Reshaping a nanobody against L-ectoine synthase

L-ectoine synthase, here from Alphaproteobacteria, catalyses the last step in making the protective solute ectoine.

Target sequence: MIVRDFNKIIKDERERVVSDAQWSSVRMLLADDGMGFSFHITFLEPGSEHTFEYKNHFESVYCMQGKGSITDIATGETHEIKPGVMYALDKHDRHILRAEEELVMACCFNPPVTGKEVHQADGSYALESA

The starting binder is a 118-residue nanobody: QVKLEESGGGLVQAGGSLRLSCAASGSTFSLMIMGWFRQAPGKEREFVADIGGLYGTPYYADSVKGRFTIYRDNYKNTVYLQMNSLKPEDTAVYYCNAFYLFDLRDYWGQGTQVTVSS

Predicted complex (target, then binder):
């Protein structure tokens, strides 16, 4: 059984926190935990807009707080993000994620991230060996 | 750039109360984990309380539980520490701290003196 506390992580295990100027991700499960997926709490700054494409991972995202939108670039469709909404990038979909209010989201990647990845210029993470 | 300004320190008799304030500016206040540390002469700086993060849960050092209350006012961009039942061992310089989730840096105020006389 693995138990991690968000508030303890941000005080005592800050290496689990990865940030950019407009987003922050608190890594709760990573590849070395052996679960077959990674699990993160992600924050997006109000008014921010990001283009992401996760070529090496499927991502499922559940909105816990806030308001925003996601645009599927391939189709041009835009979907509202609000508490209770989830989306899954089952085709590694290139998308535009917009925060109107601060977004707080639970994120799952499979295969898992190692925690050492950096977003590439195209908005993706490189796949790393576990 | 995050700036923190403390106020509310002073001299108080044992058993008395003080409220410390820390006003934050220069970044989004809601994205900060804010709190208080204190340092008595000749001692290491120690954690007192913080609030923020997921669901705004307050945390306290054991030495202050039940006597101190931390809370924040987002309209004023201010975090407060209500200190009740003060003891001489609470005498210290109190520092406001903010940890900003987007740059992973700690920011510190200048400190405010709290002196509890017997």

The target site spans a helical stretch (Phe6, Asn7, Ile10, Lys11, Arg14), strands bearing Val17, Ser19, Trp23, Ser24, Phe43 and Met64, and loop residues including Glu45, Pro46 and Glu102. Numbering is sequential along each chain, rather than following an antibody scheme.

All structures and binding outcomes here are computed predictions, not measurements. Each variant makes swaps in the nanobody and is compared with the working design, the best so far.

Variant 1. What happens with L101F and L104I in CDR3? Result: the variant is inferior by the score. Binder Leu101 had rested on target Ile10 and Phe43, and binder Leu104 on target Val17 and Ser19. Both replacements stay hydrophobic but change shape, and no reliable pose emerges to show which matters.

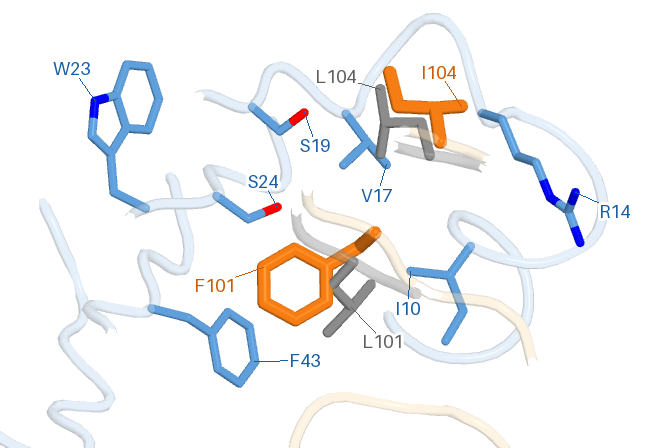
L101F and L104I overlaid on the earlier pose near target Ile10, Val17 and Phe43, with old side chains gray, new ones orange and target residues blue. The close-ups each come from a single predicted structure, whose polar contacts are dashed; the description keeps to bonds found in a majority of the models.

Variant 2. How do F99L and L101Y fare in the same loop? Result: by the score, this pair is inferior. The swaps remove a ring that lay against target Ile10 and Arg14 and add a larger, more polar side chain beside target Phe43. The binder's placement becomes uncertain, so the cause stays open.

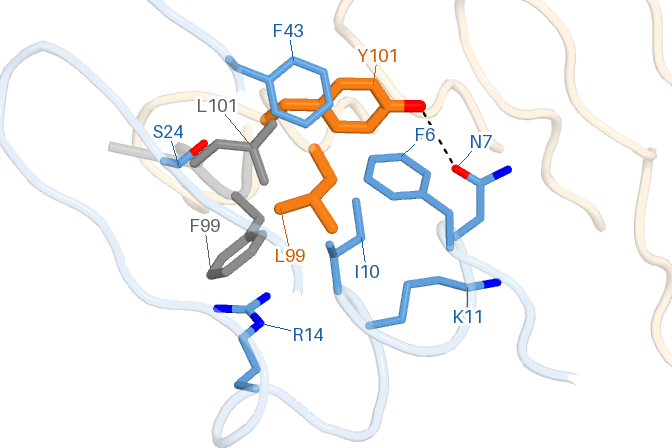
L101Y and F99L with target Ile10, Arg14 and Phe43.

Variant 3. What about L31K, Y55R and F99V, one in each CDR? Result: the score rates them inferior. The original side chains touched target Glu102, Met64 and the Ile10/Arg14 pair, respectively. Lysine could in principle pair with that glutamate, but the model offers no dependable pose to show it.

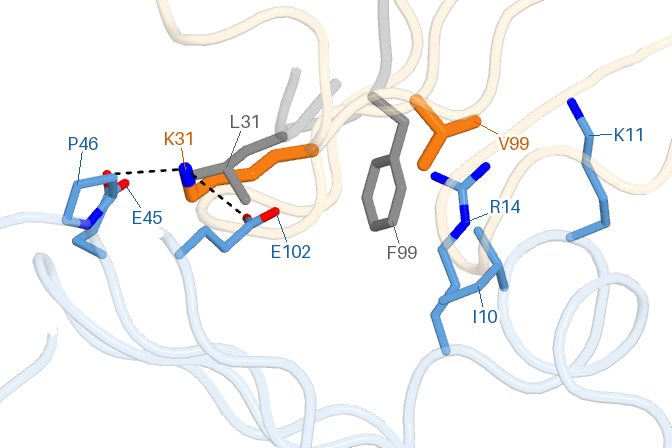
L31K and F99V with target Ile10, Arg14 and Glu102.

Variant 4. What comes of adding hydroxyls to two CDR3 rings, with F99Y and F102Y? Result: the variant is superior by the score and becomes the working design. Binder Tyr102 keeps its backbone hydrogen bond to target Ser19 and most of its packing, including Trp23 and Phe43, while gaining a hydrogen bond to target Glu102. Binder Tyr99 stays on target Arg14 but leaves Ile10. The new bond is a plausible benefit, though neither swap is tested alone.

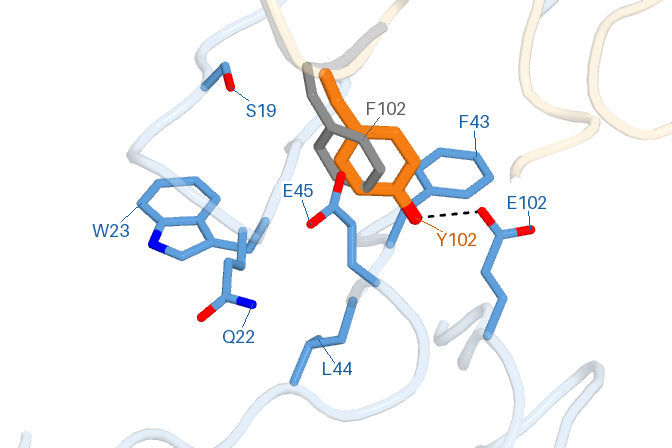
F102Y with target Trp23, Phe43, Leu44 and Glu102.

Variant 5. Where do L54P, Y100K and D106F lead? Result: to a design that is inferior by the score. Binder Leu54 in CDR2 had covered target Phe6 and Phe43, binder Asp106 formed a salt bridge with target Arg14, and binder Tyr100 only grazed target Glu45. Proline constrains the backbone and phenylalanine cannot pair with a charge; either might explain why no trustworthy pose appears.

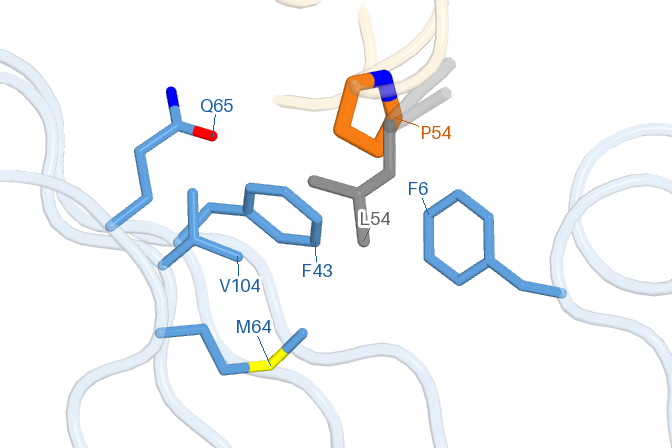
L54P with target Phe6, Phe43 and Val104.

Variant 6. How does the binder respond to F29S in CDR1, with Y55W and T57D in CDR2? Result: superior by the score, all three are carried forward. Binder Ser29 hydrogen-bonds to target Glu102, where phenylalanine had no lasting contact. Binder Trp55 turns a glancing touch into packing on target Phe6 and Met64, plus a backbone bond to Asn7. Binder Asp57 makes no stable contact, so the other two seem likelier contributors.

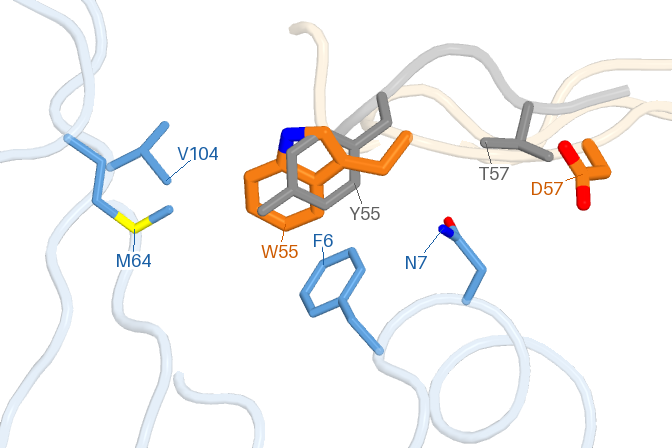
Y55W and T57D with target Phe6, Asn7 and Met64.

Variant 7. What do Y100I, D103T and L104V do to CDR3? Result: they prove inferior by the score. Binder Tyr100 had been hydrogen-bonding to target Glu45, which isoleucine's side chain cannot do. Binder Val104 still meets target Val17, while Thr103 loses a faint touch on target Ser19. Binder Tyr102 also drops a bond to the backbone of target Leu44, so lost polar contacts may be the cost.

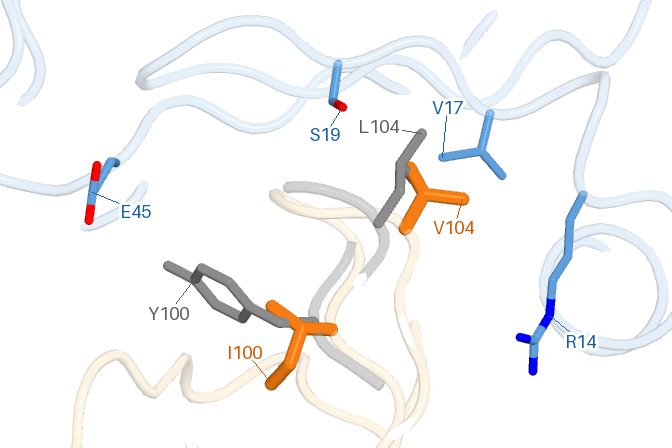
L104V and Y100I with target Val17, Ser19 and Glu45.

Variant 8. And Y100Q together with Y102F? Result: this combination scores as inferior. Binder Gln100 does not keep the bond to target Glu45. Binder Phe102 retains much of the ring packing but loses hydrogen bonds to target Glu102 and the backbone of Leu44 and Glu45. That fits a useful role for the hydroxyl without isolating it.

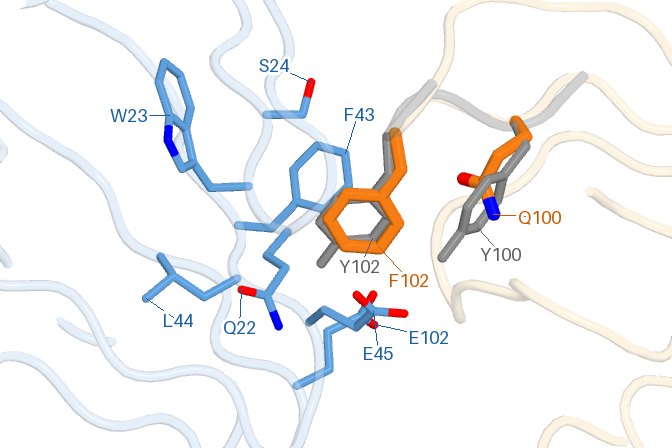
Y102F and Y100Q with target Leu44, Glu45 and Glu102.

Variant 9. What happens when T28S in CDR1 joins L101F and L104I? Result: the variant is far inferior by the score. Binder Thr28 had only brushed target Pro46, whereas both leucines lay against target Val17, with Leu101 also on Ile10. As in variant 1, the pose is unresolved, casting suspicion on the shared pair.

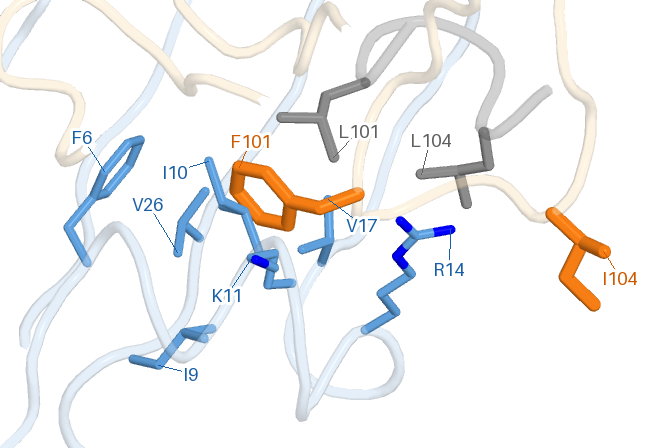
L101F and L104I overlaid on the earlier pose near target Ile10, Arg14 and Val17.

Variant 10. How do T28D, I33V and Y99D play out? Result: by the score, they are far inferior. Binder Asp99 trades ring packing for a salt bridge to target Arg14, the shorter Val33 loses target Lys11, and Asp28 remains peripheral. Binder Leu101 shifts its backbone bond from target Ser24 to Ser19, and binder Tyr102 loses its own to Ser19. The added charge pair apparently cannot offset these changes.

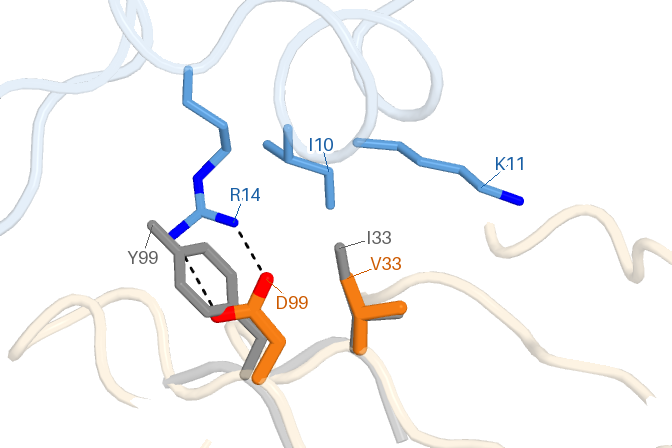
I33V and Y99D with target Ile10, Lys11 and Arg14.

Variant 11. What follows from S30G and I33Y in CDR1? Result: the score finds the pair superior, making this the working design. Binder Gly30 bonds to target Glu102 through its backbone, replacing serine's hydrogen bond, and Tyr33 covers target Ile10 and Lys11 as isoleucine did. Binder Ser29 gains packing on target Pro46, and binder Met32 on target Ile10 and Phe43, though binder Leu31 and Leu101 each lose a contact. Glycine's flexibility may let the loop settle differently.

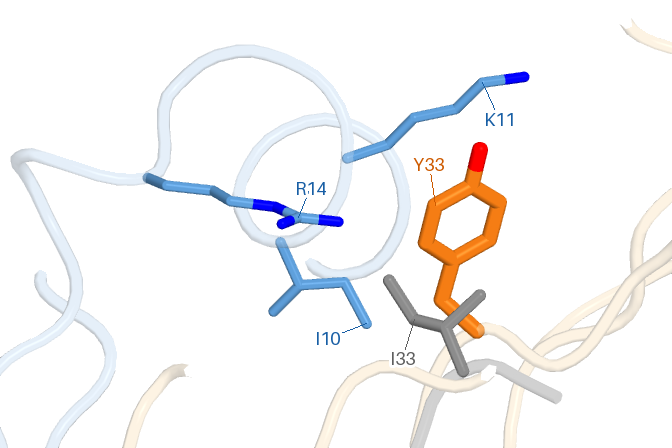
I33Y with target Ile10, Lys11 and Arg14.

Variant 12. What is the effect of M32G in CDR1, with W55F and G56P in CDR2? Result: this set is superior by the score and is kept. Binder Gly32 gives up methionine's packing, Phe55 holds target Phe6 and Asn7 but loses Met64, and Pro56 has no persistent contact. These losses do not explain the outcome. The benefit may lie nearby, where binder Tyr33 gains a hydrogen bond to target Arg14 and binder Leu101 returns to target Ile10.

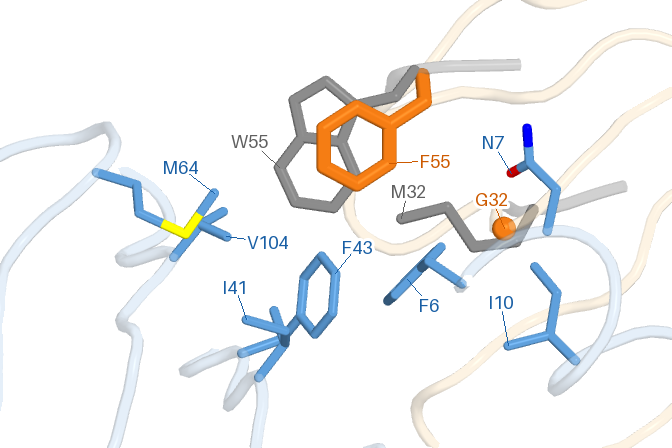
W55F and M32G with target Phe6, Ile10, Phe43 and Met64.

Variant 13. What do S29H, G30N and L101F bring? Result: an inferior design, by the score. Binder Phe101 keeps leucine's contacts and adds target Phe6 and Val26, and binder Asn30 adds packing on target Phe43 and Glu102. Binder His29 retains target Pro46 but loses Glu102. The broader contact does not account for the drop, but it shows that Phe101 can coexist with a defined pose.

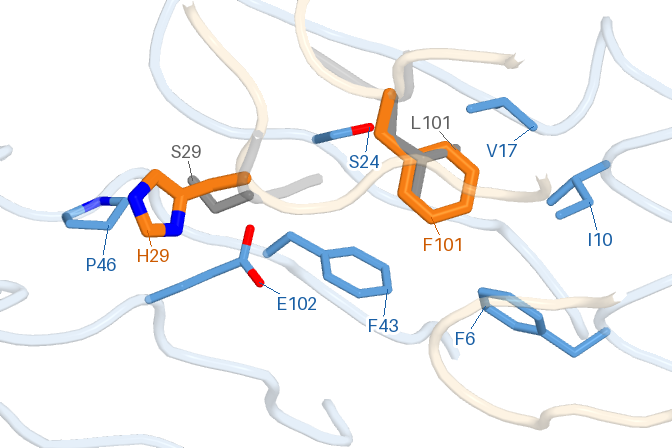
L101F and S29H with target Phe6, Ile10, Phe43 and Pro46.

Variant 14. How about Y33H and L101Q? Result: the two are inferior by the score. Binder His33 preserves tyrosine's contacts with target Ile10, Lys11 and Arg14. Binder Gln101 keeps the backbone bond to target Ser24 and packing on Phe43 but leaves Ile10. A polar amide probably suits this oily patch less well than leucine.

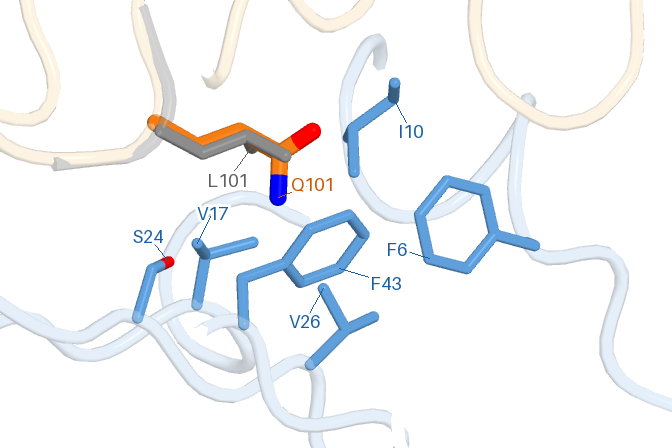
L101Q with target Ile10, Ser24 and Phe43.

Variant 15. What changes with S29Y, L31I and Y100Q? Result: the score is about level, and the working design stays. Binder Tyr29 meets target Pro46 and Glu102 just as serine did. Binder position 31 has no regular partner either way, and Gln100 gives up only a marginal touch on target Glu45. These edge positions appear tolerant at this stage.

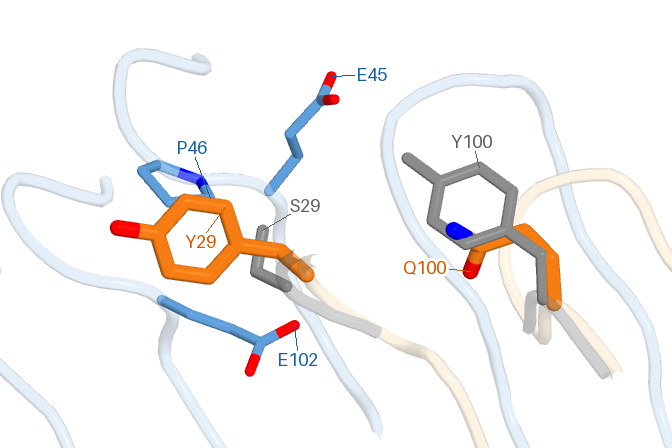
S29Y and Y100Q with target Glu45, Pro46 and Glu102.

Variant 16. Where do S29R, G32L and L104T leave the design? Result: far inferior by the score. Binder Thr104 only skims the strand where leucine covered target Val17, Val18 and Ser19, and binder Arg29 loses packing on target Pro46 and Glu102. Binder Leu32 reaches target Phe6, Ile10 and Phe43, while binder Leu101 loses Ile10. Both crowding and poorer strand coverage could contribute.

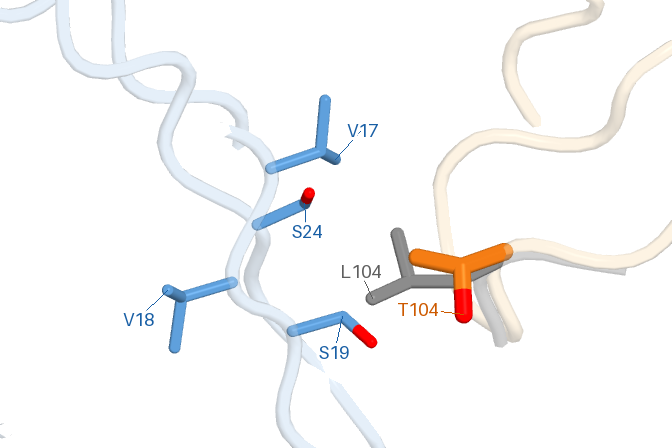
L104T with target Val17, Val18 and Ser19.

Variant 17. How do G30A, G32D and Y102T perform? Result: they come out inferior by the score. Binder Ala30 keeps the backbone bond to target Glu102, and Asp32 puts a charge against hydrophobic target Ile10. Binder Thr102 still bonds to target Ser19, but only Glu45 remains of tyrosine's broad packing, and the other hydrogen bonds vanish. Losing the ring is a likely cost.

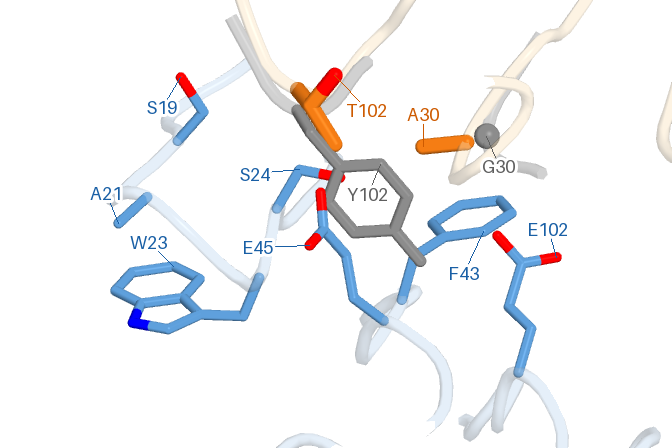
Y102T and G30A with target Ser19, Trp23, Phe43 and Glu102.

Variant 18. What do D57Y and D106E change? Result: the variant roughly ties by the score and is not adopted. Binder Tyr57, like aspartate, scarcely reaches target Asn7. Binder Glu106 keeps the salt bridge to target Arg14 and adds packing there, suggesting that either acid can serve.

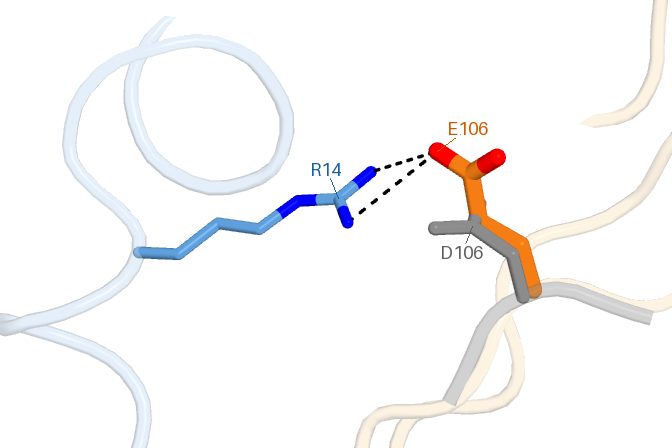
D106E with target Arg14.

The overall best is variant 12, which also carries the swaps from variants 4, 6 and 11. It is far superior to the start by the score, and its interface is predicted with confidence.

Final sequence: QVKLEESGGGLVQAGGSLRLSCAASGSTSGLGYMGWFRQAPGKEREFVADIGGLFPDPYYADSVKGRFTIYRDNYKNTVYLQMNSLKPEDTAVYYCNAYYLYDLRDYWGQGTQVTVSS

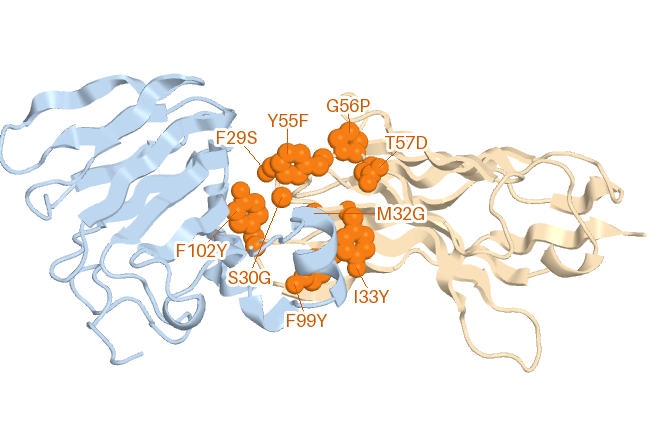
The final complex, with the target pale blue, the binder pale orange and side chains that differ from the start as orange spheres.

So what does this target want? The predictions favor a CDR3 with tyrosine at 102, its ring against target Trp23 and Phe43 and its hydroxyl available to target Glu102. They favor leucine at binder 101 for target Ile10 and Phe43, and at 104 for the Val17 strand. Backbone bonds from binder 101 and 102 to target Ser24 and Ser19 hold this loop in the model.

Along the target helix, the favored binder has tyrosines at 33 and 99, an acid at 106 for target Arg14, and Asp50, never varied, for target Lys11. Binder Leu54 and an aromatic at 55 cover target Phe6. In CDR1, glycines at 30 and 32 are preferred, while 29 accepts serine or tyrosine.

The predictions discourage replacing the CDR3 leucines, removing the rings at 99 or 102, and putting polar side chains against target Ile10. Extra contacts alone do not ensure better predicted binding, and because every variant combines swaps, each single-position preference remains an inference.